Substitutions in a minibinder against an excisionase family DNA binding domain protein

The target is a DNA binding domain protein of the excisionase family.

Target sequence: MKKSTINNAYDQMFKDYPDILDVDQMSAMLGVSTKTGYKIINDGKILCIKVGRAYRIPKINVIKYLRISLCKW

Starting binder sequence: SEKEGEREIERLVEAVARVMKRRYKKARKRGDEEEEDKVLNEFIKKAVRIMKRLQKKYGYPNGLKLMRIFLKMLEYIVND

Modelled complex:
């Protein structure tokens, strides 16, 4: 199965999410509680920056985390 | 509930995957790579539509679990 097909699967699944997420959006995308979302970020598992009090989380890095978590894909 | 939504998503996505597998096998037998790709992309489009519809009804299931179902069914389509 081509990598482009796998990439398209991720792109289509999450196309309605913006390119830069807050923690609530990331947590919804991952299907976890906001508490768990903060833990994932605080553990350094998803590369993001904090601007003032707000996290700014690139969608691409959330997808990278999902790909690592799924191992094969 | 979340588990009811997950089961229904898997059931419906699998039903679509079975139809797509028959088309994929046919395309592969005749060496039609464009049709092979078209079948896989149509599956992705239909599966996403199912998942979004059922998110509205049951709430959004865990993203890891949804992607696992999605990728498992893609593998099912391409494998004998």
């Amino acid at each position: 199965m081509k990598k482009s097909t796998i990439n398209n699967a991720y792109d289509q699944m999450f196309k309605d999410y913006p390119d830069i997420l807050d923690v609530d959006q990331m947590s919804a995308m991952l299907g976890v509680s906001t508490k768990t979302g903060y833990k994932i970020i605080n553990d350094g598992k998803i590369l993001c920056i904090k601007v003032g009090r707000a996290y700014r989380i690139p969608k691409i890095n959330v997808i990278k985390y999902l790909r690592i978590s799924l191992c094969k894909w | 509930s979340e588990k009811e939504g997950e089961r229904e998503i898997e059931r419906l996505v699998e039903a679509v995957a079975r139809v797509m597998k028959r088309r994929y096998k046919k395309a592969r037998k005749r060496g039609d790579e464009e049709e092979e790709d078209k079948v896989l992309n149509e599956f992705i489009k239909k599966a996403v539509r199912i998942m979004k519809r059922l998110q509205k009804k049951y709430g959004y299931p865990n993203g890891l679990k949804l992607m696992r179902i999605f990728l498992k069914m893609l593998e099912y389509i391409v494998n004998d």

All structures and effects on binding described here are computed predictions, not measurements.

The first mutant changes the starting binder from M to L at position 51, M to Y at position 67 and R to L at position 68, and its predicted binding is greatly reduced. In the starting design, binder M51 in helix 2 rests against target M13, while in helix 3 M67 meets target Y10, M13 and F14 and R68 lies against target L70. The mutant cannot be placed reliably on the target. Tyrosine may crowd this largely nonpolar patch, but the three effects cannot be separated. The starting design remains the template, the best design so far, on which each new mutant is built and against which it is judged.

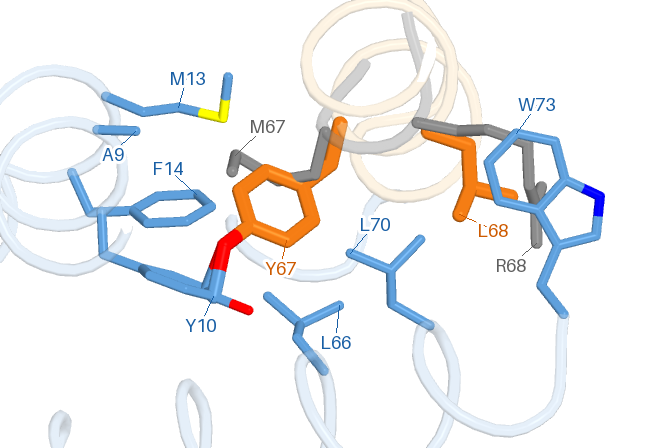
M to Y at position 67 and R to L at position 68, with old side chains in gray, new ones in orange and target residues, including Y10, M13, F14 and L70, in blue. These views use one predicted model apiece and draw its polar contacts as dashes; the discussion ignores those that don't recur across predictions.

A mutant combining G to F at position 63, L to M at position 74 and E to W at position 75 is far inferior by the score. In the template, binder G63 forms a backbone hydrogen bond with target L30, binder L74 touches target M1, and binder E75 engages target W73. No dependable model of the new complex emerges. A ring in place of glycine could obstruct the close approach of the two backbones, although the other substitutions may also contribute.

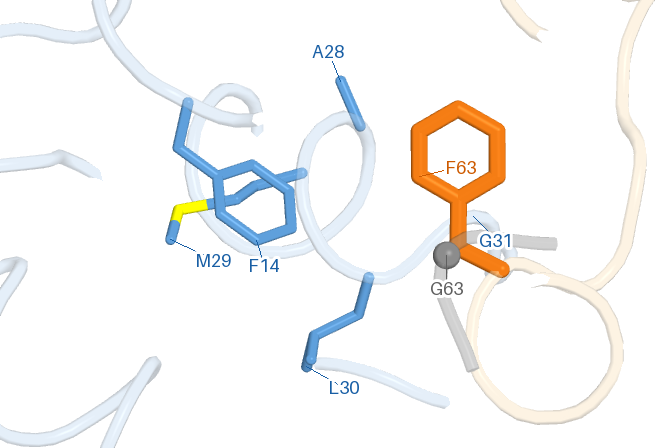
G to F at position 63, with target F14, A28, M29, L30 and G31.

On its own, E to L at position 75 sharply diminishes predicted binding. The template's glutamate both lies against target W73 and hydrogen bonds to it, whereas the mutant has no well-defined binding mode. A leucine side chain cannot form that bond, which suggests that a polar partner for W73 matters in this template.

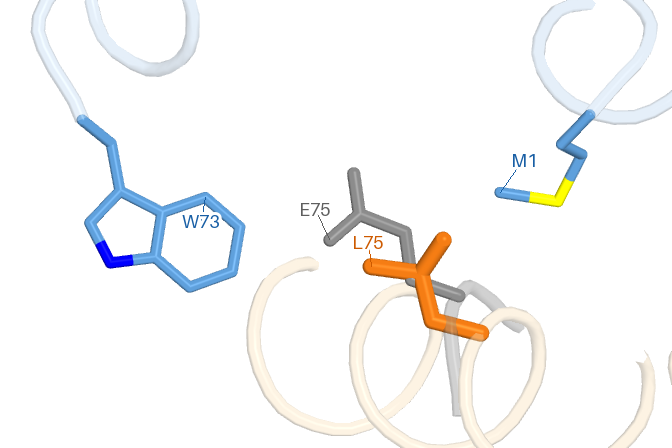
E to L at position 75, with target M1 and W73.

With K to Y at position 52, predicted binding is also much reduced. Binder K52 forms a salt bridge with target D16, and without it the placement of the binder becomes uncertain. Tyrosine has no positive charge to offer the aspartate, so helix 2 probably loses an electrostatic anchor.

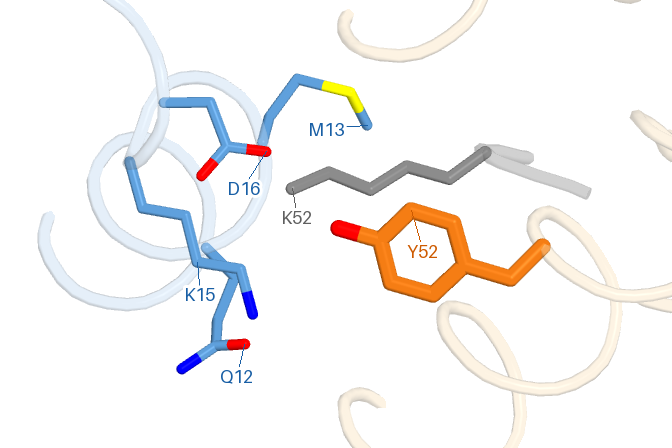
K to Y at position 52, with target Q12, M13, K15 and D16.

The next mutant carries R to K at position 23, K to R at position 38 and L to K at position 64, and is superior by the score. Positions 23 and 38 make no persistent contact with the target before or after. Binder L64 touches target L66, S69 and L70; lysine keeps the contacts with both leucines, presumably through its long hydrocarbon stem, and gives up the serine. Nearby, the binder's own L66 now reaches target M13. Location makes position 64 the likeliest contributor, but its effect is not isolated. This mutant becomes the template.

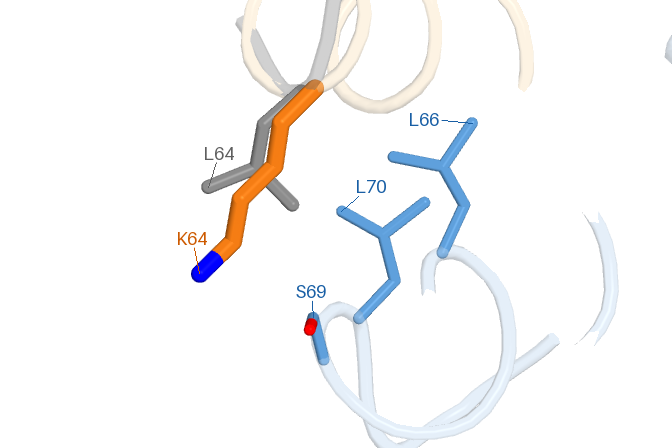
L to K at position 64, with target L66, S69 and L70.

Together, N to Y at position 41, N to Q at position 62 and K to L at position 64 strongly diminish predicted binding. In the template, binder N41 hydrogen bonds to target N8, binder N62 in the loop touches target G31, and binder K64 lies against target L66 and L70. The mutant yields no trustworthy complex. Since the starting design accommodates leucine at position 64, the loss of one or both asparagines is plausibly involved.

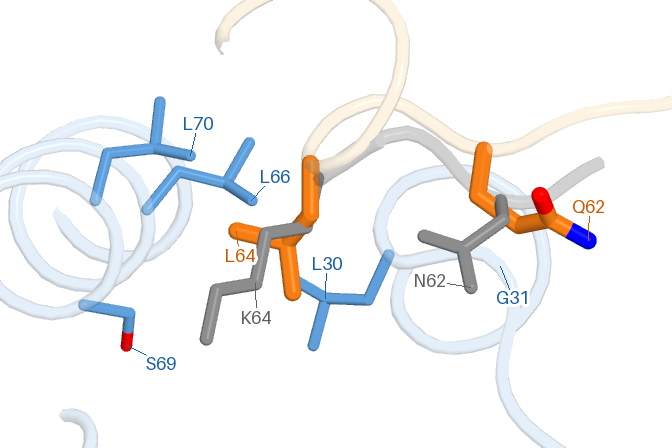
K to L at position 64 and N to Q at position 62, with target L30, G31, L66, S69 and L70.

The mutant with V to L at position 48, P to L at position 61 and L to F at position 74 is far inferior by the score. Binder V48 ordinarily sits against target Q12, P61 grazes target A28 and M29, and L74 meets target M1. Each replacement is larger and might crowd the interface, but the mutant's structure on the target is too uncertain to identify a cause.

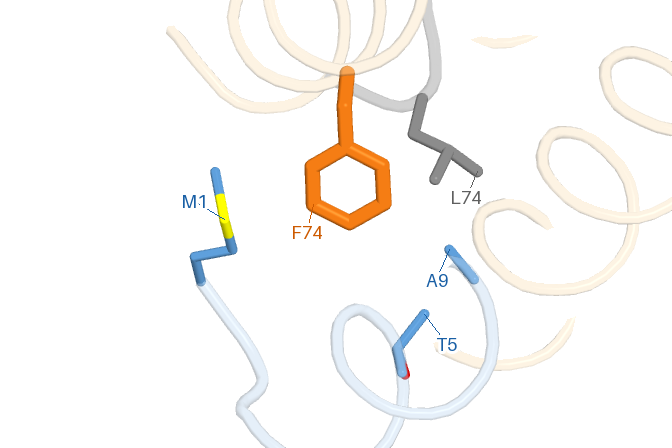
L to F at position 74, with target M1, T5 and A9.

Substituting M to F at position 67 greatly reduces predicted binding. The template's methionine nestles among target A9, Y10, M13, F14 and L70, while the mutant finds no reliable fit. Both side chains are nonpolar, so the likely difficulty is shape: a flexible chain can follow a recess that a rigid ring cannot.

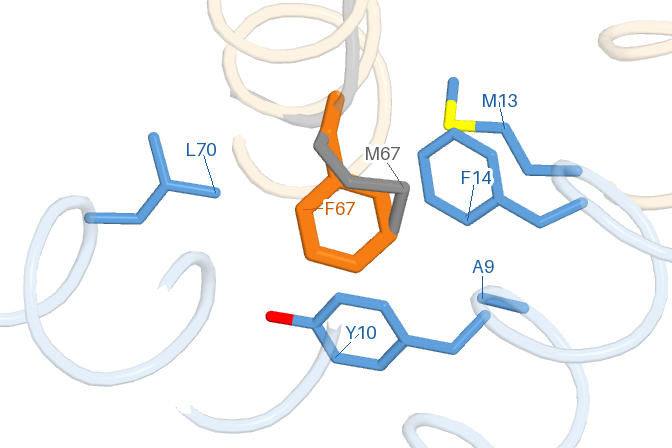
M to F at position 67, with target A9, Y10, M13, F14 and L70.

After D to Y at position 37, predicted binding is essentially unchanged. The aspartate's salt bridge with target K2 disappears, tyrosine makes no lasting contact in its place, and binder I44 loses touch with target A9. This charge pair thus appears more dispensable than the one at position 52. The template keeps D37.

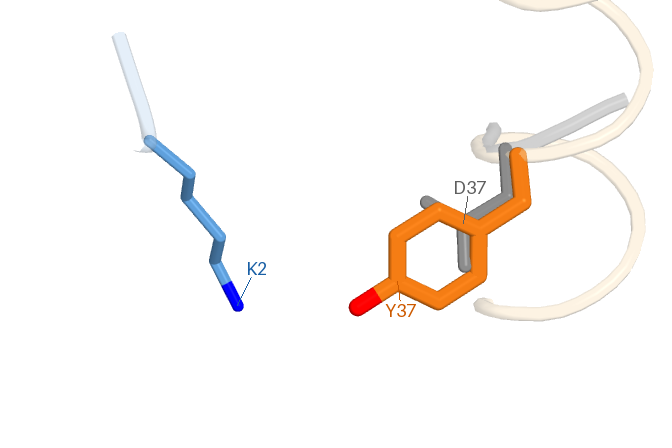
D to Y at position 37, with target K2.

As a single substitution, M to Y at position 67 is far inferior by the score. Methionine's contacts with the patch around target Y10, M13 and F14 give way to an unresolved binding mode. Tyrosine fares as phenylalanine does, pointing to their shared ring as the obstacle. This substitution may also be enough to account for the first mutant, although the template there is different.

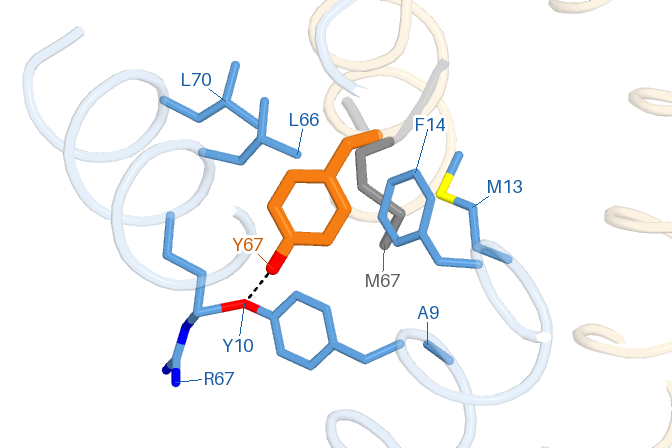
M to Y at position 67, with target residues including A9, Y10, M13, F14 and L70.

Changing F to L at position 70 greatly boosts predicted binding. Leucine lies against target A9 and M13, just as phenylalanine does. Elsewhere, binder V48 gains a contact with target M13 and binder I44 loses one with target N8. The smaller side chain may let helices 2 and 3 settle better around M13, though these modest changes do not fully explain so large a gain. The substitution is carried into the template.

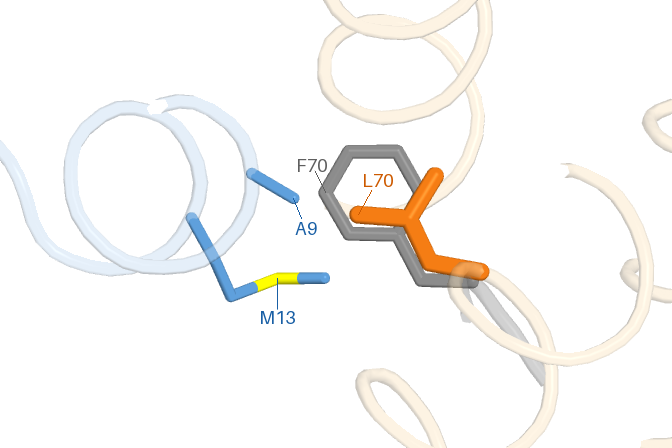
F to L at position 70, with target A9 and M13.

For a mutant with V to L at position 48, L to Y at position 71 and K to N at position 72, predicted binding is severely reduced. In the template, binder V48 contacts target Q12 and M13, L71 contacts target Y10 and W73, and K72 only brushes that tryptophan. No credible arrangement is obtained for the mutant. Both mutants containing leucine at position 48 fare poorly, which is consistent with limited room there, but neither tests it alone.

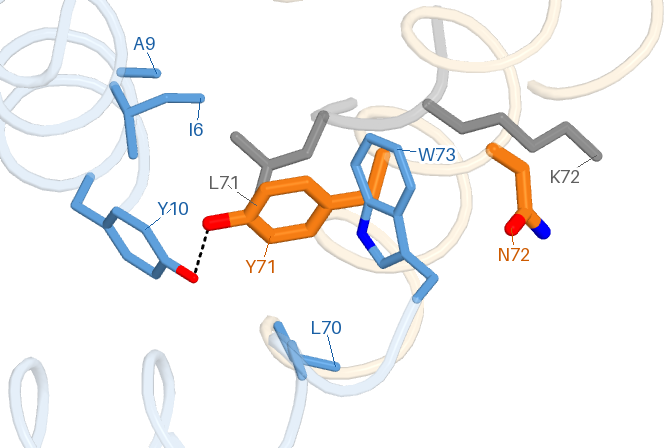
L to Y at position 71 and K to N at position 72, with target I6, A9, Y10, L70 and W73.

With P to E at position 61, predicted binding is improved. In the current template this loop proline has no consistent contact, and glutamate itself only skims target A28. Its neighbors, however, gain backbone hydrogen bonds, binder G63 with target A28 and binder K64 with target M29, while binder L71 loses its contact with target Y10. Removing proline's constraint may allow the start of helix 3 to align with the target backbone. This mutant becomes the template.

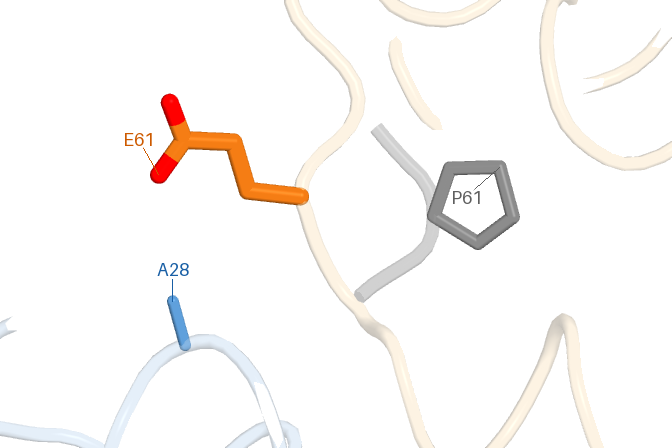
P to E at position 61, with target A28 and the old binder superimposed on the new pose.

The substitution G to D at position 63 is inferior by the score. Aspartate touches target F14 and hydrogen bonds to target Y17, but glycine's backbone bond to target A28 is lost. The new contacts apparently do not repay that loss, or perhaps the cost of holding a charge beside a nonpolar ring. Glycine is retained.

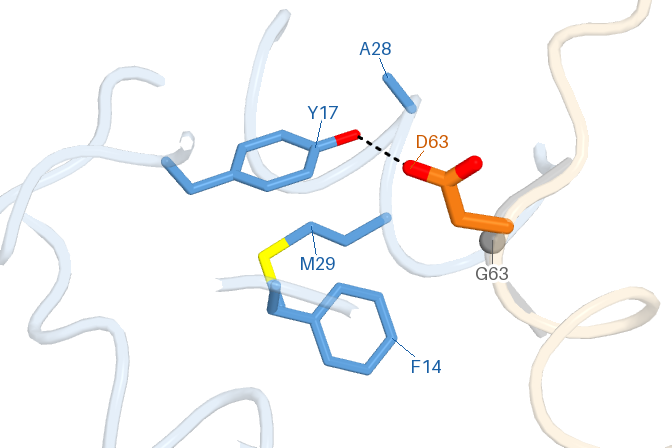
G to D at position 63, with target F14, Y17, A28 and M29.

Changing K to V at position 64 greatly diminishes predicted binding. Lysine lies against target L30, L66 and L70, and its backbone bonds to that of target M29. Valine retains only the contacts with target L30 and L66. Shorter than either lysine or leucine and branched next to the backbone, it probably lacks reach and may distort the beginning of the helix.

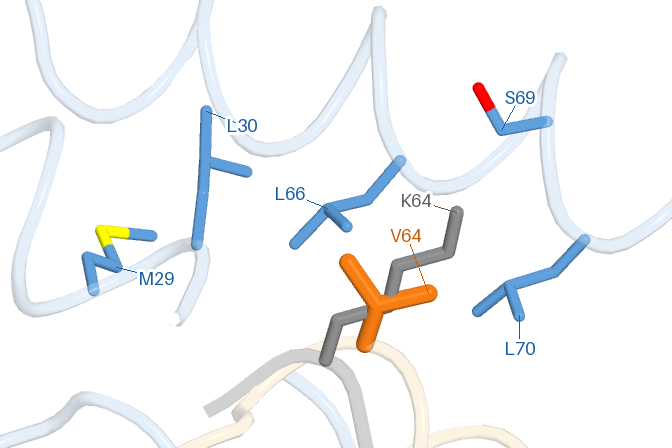
K to V at position 64, with target M29, L30, L66, S69 and L70.

When L to F at position 74 is made alone, predicted binding is reduced. Leucine touches only target M1, whereas phenylalanine also reaches target T5, I6 and A9, and binder I44 regains its contact with target N8. These added contacts do not explain the decline, and they illustrate that touching more of the target need not mean a better fit. The template keeps leucine.

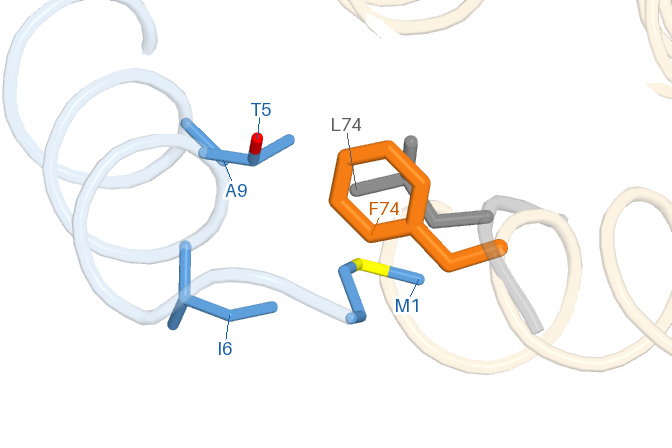
L to F at position 74, with target M1, T5, I6 and A9.

The best design overall carries R to K at position 23, K to R at position 38, P to E at position 61, L to K at position 64 and F to L at position 70. It is far superior to the starting design by the score, and its interface is modelled with confidence.

Final binder sequence: SEKEGEREIERLVEAVARVMKRKYKKARKRGDEEEEDRVLNEFIKKAVRIMKRLQKKYGYENGKKLMRILLKMLEYIVND

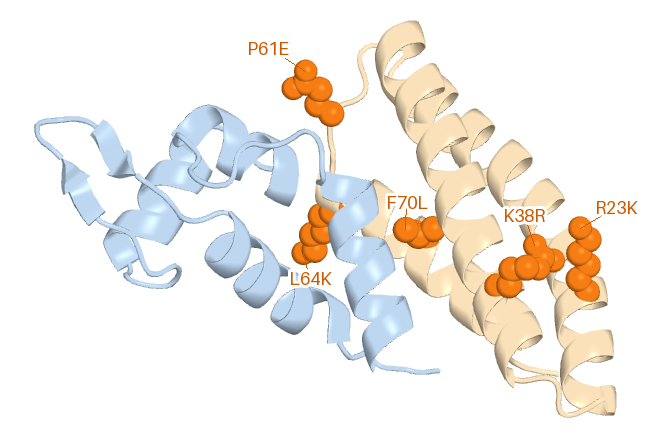
The whole final complex, with the target in pale blue, the binder in pale orange and side chains that differ from the start as orange spheres.

Against this target, the predictions favor a binder that covers the patch formed by target A9, Y10, M13 and F14 with nonaromatic, nonpolar side chains. Flexible methionine suits binder position 67 and leucine suits position 70, supported by binder I44, V48, M51 and L66, with leucine at position 74 reaching target M1. Beside target A28 and M29, they favor backbone pairing, with glutamate in preference to proline at binder position 61, glycine at 63 and a long side chain such as lysine at 64.

Among polar contacts, the predictions favor a positive charge at binder position 52 opposite target D16, while the salt bridge from binder D37 appears optional. Binder N41 retains its hydrogen bond to target N8, though its contribution is not isolated. Glutamate is preferred to leucine at position 75 in the starting design, but its contact with target W73 is not part of the final interface. The substitutions to avoid, according to the predictions, are aromatic rings at binder positions 52, 67, 70 and 74, aspartate at 63 and valine at 64.